# Changing a minibinder against the putative HNH nuclease YajD

The starting design is an 89-residue minibinder that sits against the putative HNH nuclease YajD using its N-terminal loop and first helix. All structures and binding effects described here are computed, and none is measured.

Target sequence: MPSKPFKPCKSLGCNELTRDKYCAKHTEKEKETVRYYDKHIRNKSSRSFYNSRLWKDMRELIYRRDHGLCVQCRSKDIIKTGDVVDHIIPIRVDWSKRLEPTNLQTLCHACHNKKTKEDEKKTRK

Starting design: QNFKVDLGEYPSENALTSAFIVIAELMLKHPGSKKLYREVLRAFKKHEGRISKKIAKNFKKFLKAYKKGDEKKMMKYYKKIVRIAEREQ

Predicted structure:
């Protein structure tokens, strides 16, 4: 296989020569930068959806459907004001269900925090 | 049974009216609960000024019927609350 030519590391202020884009000292730093960029872009896409008119209209519809009450508390005969409208199946799992009323429920902060933690566990090995 | 009612500080008038209708339905499902009565009375006293006077008046009558175990009057005032809420939307 032909060798790549040596060139300066692309990390800011580094003059180390490498055959790759980054020298060995900066490879892990650039992996961290890629992870940050991926998280930032993904967060921007979610923010755009949650700021959309379609989402805001659906959120209001679901909040009225649920009487402004936490659905999970209500199933336990506890009447508690809802704080958020949340996806039953998270949008990162199935984007196509993001506006389906059957995939939406009103939750209080406590139930939302608990569900968020359980959803994160389901996506780990 | 873990009856608890916590309606927050500033629910909207429409949401608050809806919540009291749901509360009445819960009370119809669980007649004779002193705990449910106390929880609902506390929440009603806190929030009654933020719903219409007609609804508040009939909810007071609903609560009196609940305390007496008068399920016929409970249903009467529940239906009246629902009709008033539909007219006022």
């Amino acid at each position: 296989m032909p060798s790549k030519p040596f060139k300066p590391c692309k990390s800011l202020g580094c003059n180390e020569l490498t055959r790759d884009k980054y020298c060995a000292k900066h490879t892990e730093k650039e992996k961290e930068t890629v992870r940050y960029y991926d998280k930032h872009i993904r967060n921007k896409s979610s923010r755009s959806f949650y700021n959309s008119r379609l989402w805001k209209d659906m959120r209001e519809l679901i909040y009225r459907r649920d009487h402004g009450l936490c659905v999970q508390c209500r199933s336990k005969d506890i009447i508690k004001t809802g704080d958020v409208v949340d996806h039953i199946i998270p949008i990162r799992v199935d984007w196509s269900k993001r506006l389906e009323p059957t995939n939406l429920q009103t939750l209080c902060h406590a139930c939302h925090n608990k569900k968020t933690k359980e959803d994160e566990k389901k996506t780990r090995k | 049974q873990n009856f608890k009612v916590d309606l927050g500080e500033y629910p909207s008038e429409n949401a608050l009216t809806s919540a009291f209708i749901v509360i009445a339905e819960l009370m119809l499902k669980h007649p004779g609960s002193k705990k449910l009565y106390r929880e609902v009375l506390r929440a009603f006293k806190k929030h009654e000024g933020r719903i219409s006077k007609k609804i508040a008046k009939n909810f007071k009558k609903f609560l009196k019927a609940y305390k007496k175990g008068d399920e016929k009057k409970m249903m009467k005032y529940y239906k009246k609350i629902v009709r008033i809420a539909e007219r006022e939307q």

The binder's loop runs alongside a target loop, with K4 and D6 making backbone-to-backbone hydrogen bonds to target I79, and D6 another to target T81. Binder V5, I23 and L26 gather around target I79, while V22 lies against target H67, L69 and R74. Binder S18 hydrogen-bonds to target H67, and H30 to target D77.

Each mutant is built on and compared with the working design, meaning the best one so far.

## S18A+Q89N

This pair is predicted to bind more loosely than the starting design. Alanine at binder position 18 still touches target H67 but cannot make serine's hydrogen bond, and neighbouring A19 loses contact with target L69. Binder position 89 has no steady contact either way, so the missing hydroxyl is the likelier cause, though it is not tested alone.

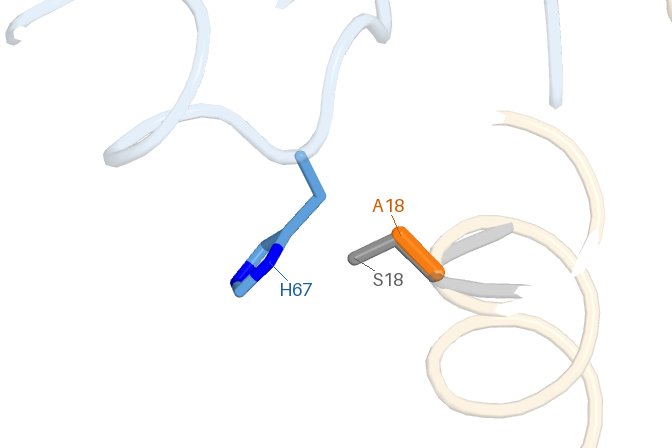
S18A beside target H67, with the old binder laid onto the new pose, the old side chain gray, the new one orange and the target residue blue. Dashes in these pictures mark polar contacts in a single prediction; the discussion ignores those that don't recur across predictions.

## I23F

With I23F, interaction with the target is predicted to be strongly disfavoured. Binder I23 rests against target I79, whereas the mutant cannot be placed reliably. A rigid aromatic ring may be too bulky here, but there are no trustworthy new contacts to confirm that.

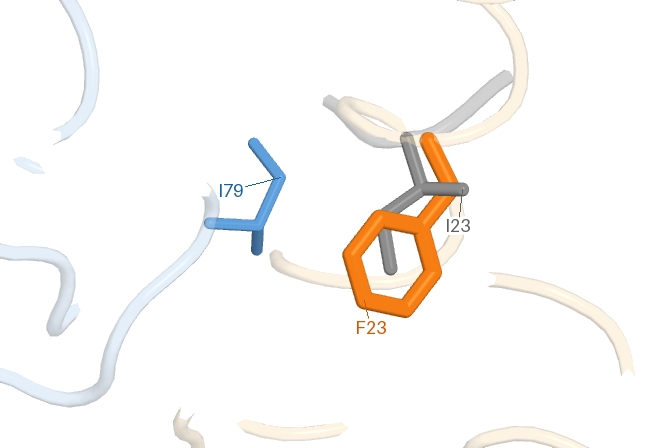
I23F near target I79, with the mutant laid onto the earlier design's pose.

## F3W+V22T

Evaluated together, F3W+V22T give much weaker predicted binding. Tryptophan keeps the contact that binder F3 makes with target D77. Threonine at 22 retains target L69 and R74 but loses H67, and binder L26 comes away from target D77. Replacing a valine methyl with a hydroxyl plausibly costs nonpolar packing, although the larger ring at position 3 could share the blame.

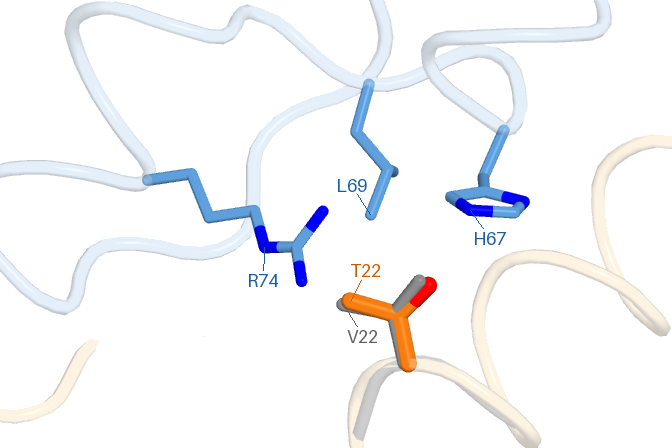
V22T among target H67, L69 and R74, with the old binder laid onto the new pose.

## A15E

The prediction places A15E above the working design. Alanine at this spot in the binder's first helix only grazes target Y63 and H67, while glutamate reaches far enough to lie against Y63. The benefit may come from length more than charge, since glutamate's methylene groups can cover an aromatic ring. A15E is carried forward.

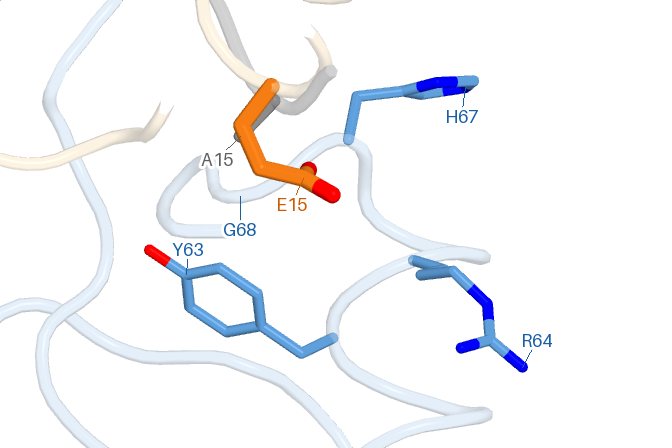
A15E with target Y63, R64, H67 and G68.

## V5I

The modelled affinity of V5I trails that of the working design. Both side chains touch target I79 from the binder's loop, and binder L7 even gains a backbone hydrogen bond to target T81. The contacts do not explain the loss, and valine stays.

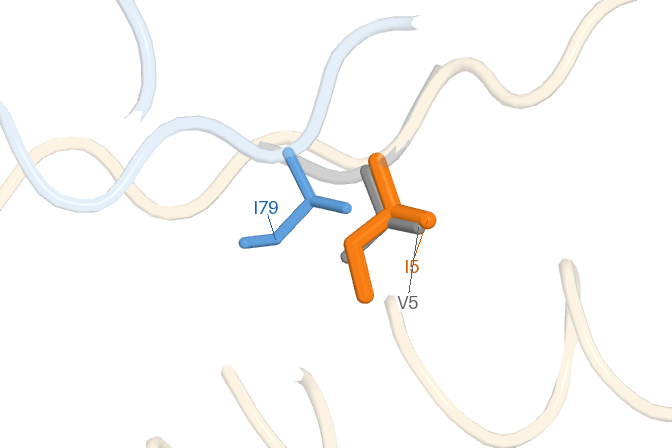
V5I beside target I79.

## E25I

E25I is flagged as far looser in predicted binding than the working design. Binder E25, in the first helix, only brushes target R74, and isoleucine makes no lasting contact. The pose shifts, however. Hydrogen bonds from binder G8 to target T81 and binder H30 to target D77 disappear, as does the contact of binder A19 with target L69.

In exchange, binder L7 meets target T81 and binder E15 hydrogen-bonds to target Y63. One reading is that a negative charge near the target's arginine helps orient the helix.

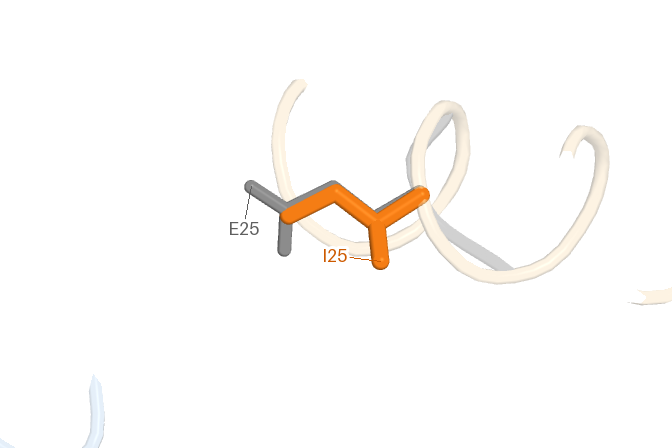
E25I with the old binder laid onto the new pose and no target residue close enough to draw.

## K60I

Under the K60I change, binding is expected to be favoured. Position 60 is in the binder's third helix, and neither residue holds a target contact. Elsewhere, binder S12 meets target Y63, and a backbone hydrogen bond to target T81 passes from binder G8 to L7. An effect through the binder's own fold is possible, but the contacts leave the cause open. K60I joins A15E in the working design.

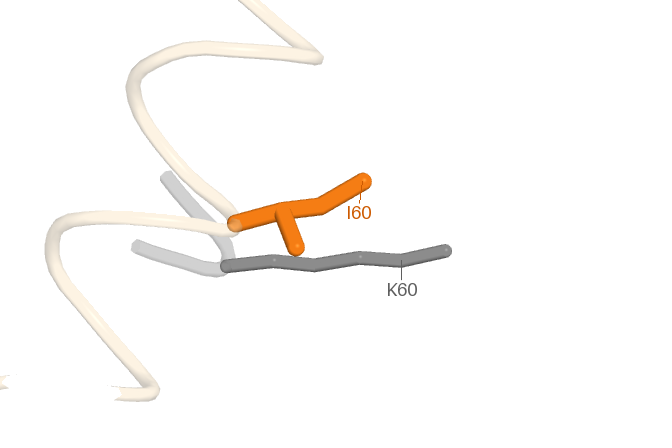
K60I, with no target residue near enough to be shown.

## V5T+K29N

This mutant is computed to bind far more weakly than the working design. Beforehand, binder V5 touches target I79, and K29, in the first helix, forms a salt bridge with target D77. Afterwards, no dependable pose emerges. Threonine brings polarity to a nonpolar contact and asparagine removes a positive charge, so either change could be responsible.

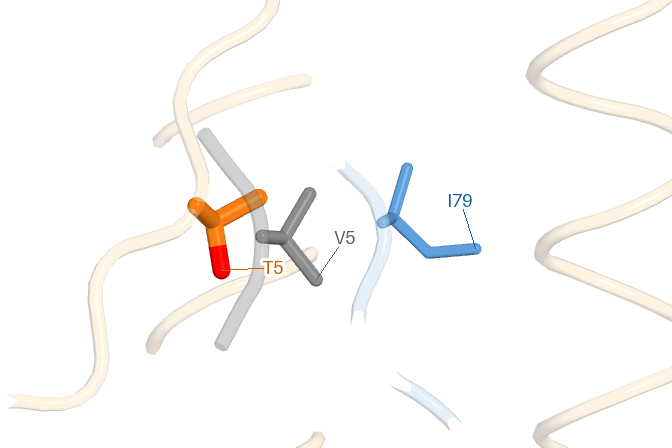
V5T near target I79, with the mutant laid onto the earlier design's pose.

## D6E

The calculation puts D6E about level with the working design. This binder loop residue keeps its backbone hydrogen bonds to target I79 and T81 and its salt bridge to target K80, although it stops packing against that lysine. Other contacts are traded: binder Y10 gains hydrogen bonds to target G68 and T81, for example, while binder S12 leaves target Y63. Either acid seems adequate, and D6 stays.

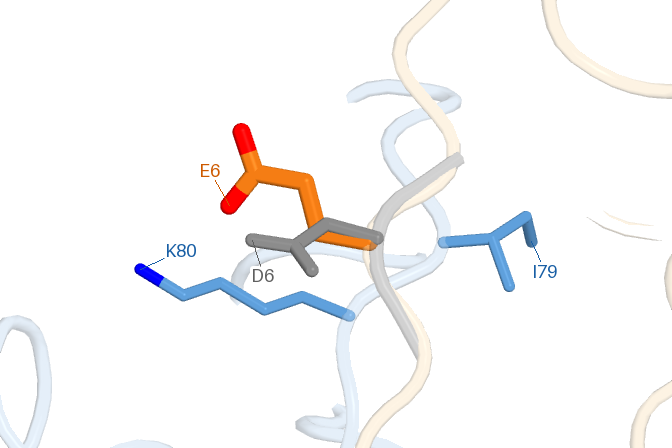
D6E alongside target I79 and K80.

## S18H

The predicted affinity of S18H falls far short of the working design's. Binder S18 both touches and hydrogen-bonds to target H67, whereas histidine makes only glancing contact. Binder E15 also loses target R64 and H67, and binder S12 loses target Y63. The ring probably cannot fit where the small hydroxyl does.

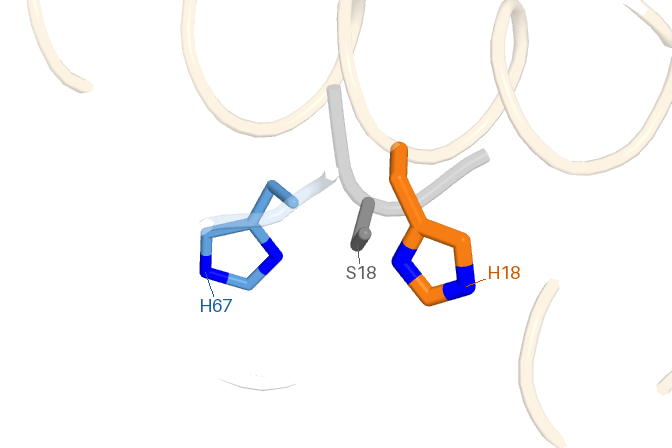
S18H next to target H67.

## D6E+H30N

D6E+H30N is probably indistinguishable from the working design in predicted binding. Binder E6 again preserves the backbone pairing and the salt bridge to target K80. Asparagine at 30, in the loop after the first helix, gives up histidine's hydrogen bond to target D77. Since D6E alone is roughly neutral, that bond looks dispensable here. Neither change is kept.

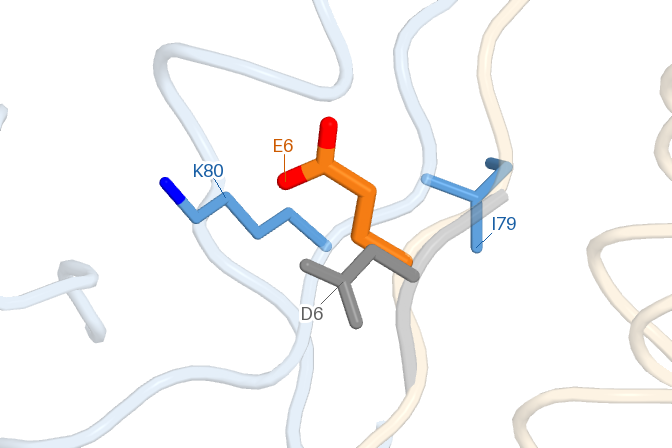
The D6E change of this pair, with target I79 and K80.

## Y10W+L26M

With Y10W+L26M, the modelled interaction is heavily disfavoured. Binder Y10 hydrogen-bonds to the backbone of target H67 and lies against target G68 and T81, and tryptophan keeps none of this. Nearby binder residues L7, S12 and E15 each lose a contact too. Methionine at 26 still touches target D77 and I79, as leucine does. Suspicion therefore falls on losing the loop tyrosine, though L26M is not cleared.

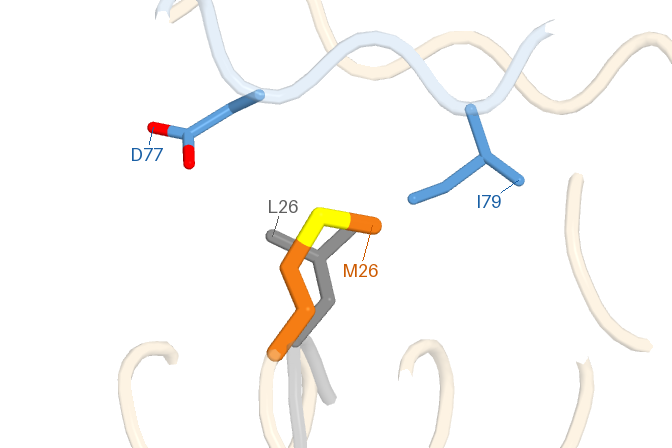
L26M with target D77 and I79.

## E15M+M75Q

Evaluated as a pair, E15M+M75Q is predicted to bind more strongly than the working design. Methionine touches target Y63, R64 and H67, just as glutamate does by this stage. Binder P11 replaces S12 against target Y63, and binder Y10 gains a hydrogen bond to the backbone of target G68, while binder S18 keeps only its hydrogen bond to target H67.

A long nonpolar chain may suit the target's rings better than an acid does. Binder position 75, in the fourth helix, makes no steady target contact but could contribute indirectly. Both changes are carried forward.

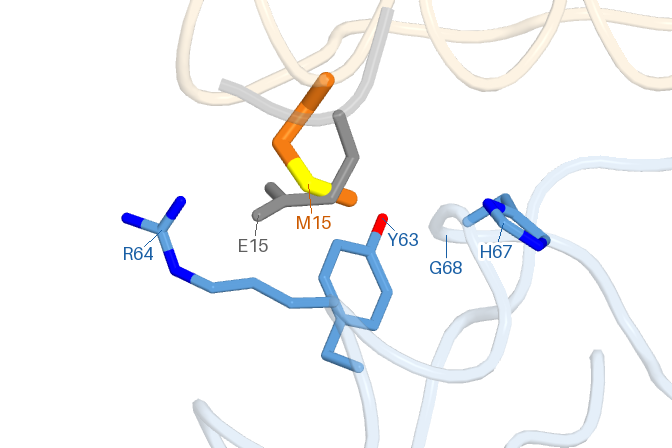
E15M with target Y63, R64, H67 and G68.

## N2L+I23L

The prediction ranks N2L+I23L far below the working design. Binder position 2 still touches target I78 and position 23 still touches target I79. Only the packing of binder H30 against target D77 is lost, which hardly explains so large a drop. Together with I23F, this suggests that isoleucine's shape matters, but N2L may also contribute.

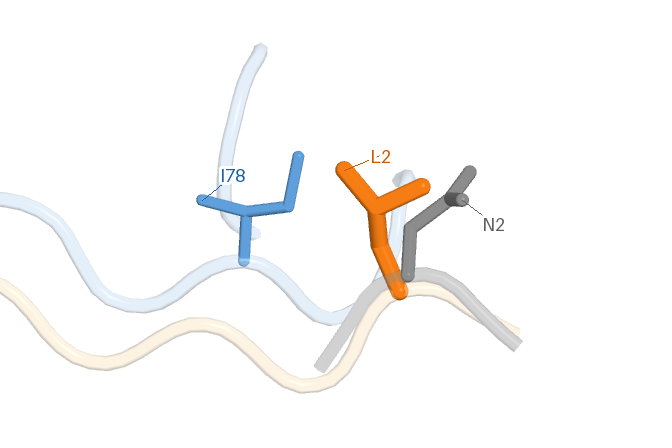
N2L beside target I78.

## S18T

The affinity expected from S18T is lower than that of the working design. Threonine touches target H67 but, despite having a hydroxyl, does not make serine's hydrogen bond. Binder K4 gains contact with target I78, while binder H30 stops packing on target D77. The extra methyl may turn the hydroxyl away from its partner, and serine is retained.

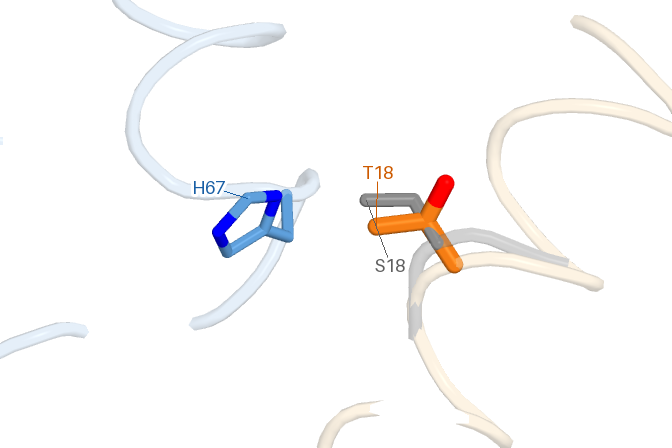
S18T next to target H67.

## H30D

H30D is predicted to be a much looser binder than the working design. Binder H30 touches and hydrogen-bonds to target D77, while the aspartate mutant has no reliable placement. Asparagine loses that bond with little apparent cost, so repulsion between two carboxylates is a likelier explanation than the missing bond.

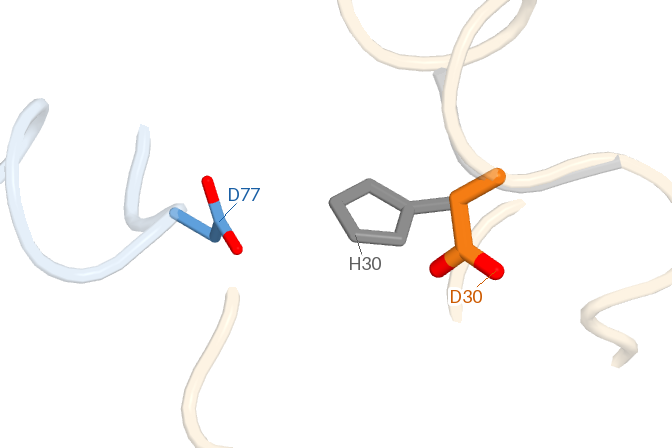
H30D near target D77, with the mutant laid onto the earlier design's pose.

## The final design: A15M+K60I+M75Q

The best design overall carries A15M+K60I+M75Q, with position 15 reached by way of glutamate. It is predicted to bind far better than the start, and its interface is modelled with confidence.

Final sequence: QNFKVDLGEYPSENMLTSAFIVIAELMLKHPGSKKLYREVLRAFKKHEGRISKKIAKNFIKFLKAYKKGDEKKMQKYYKKIVRIAEREQ

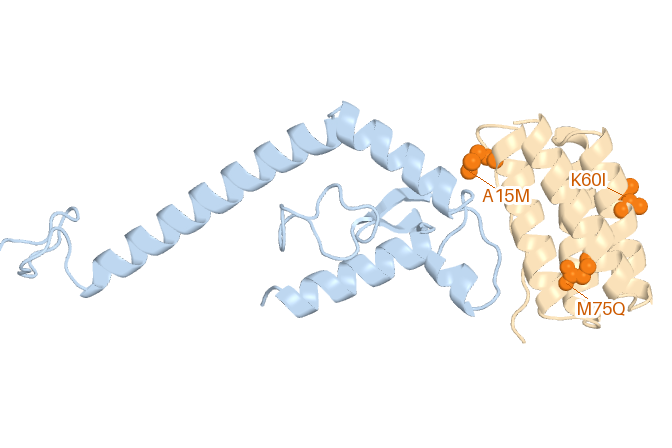
The whole final complex, with the target pale blue, the binder pale orange and the side chains that differ from the start as orange spheres.

## What YajD wants from a binder

The predictions favour a binder loop whose backbone pairs with target I79 and T81 through positions 4 and 6, with either acid tolerated at 6. Around target I79 they favour the aliphatic binder residues V5, I23 and L26, with V22 against target H67, L69 and R74. The fit appears exacting, since even V5I loses ground and I23F loses far more. The evidence at 22 and 26 comes only from paired changes.

Near target Y63, R64 and H67, the preference is for a long side chain at binder position 15, with methionine doing best when accompanied by M75Q. Serine is favoured at 18, where all three replacements lose the hydrogen bond to target H67. Tyrosine at 10 looks worth keeping for its bonds to the target backbone.

Charge also seems to count, so the predictions argue for keeping binder E25 near target R74 and, less certainly, binder K29 near target D77. Changes away from the interface can help, as K60I shows. The main things to avoid are an acid at binder position 30, rings at 18 or 23, and probably polar replacements for the valines at 5 and 22.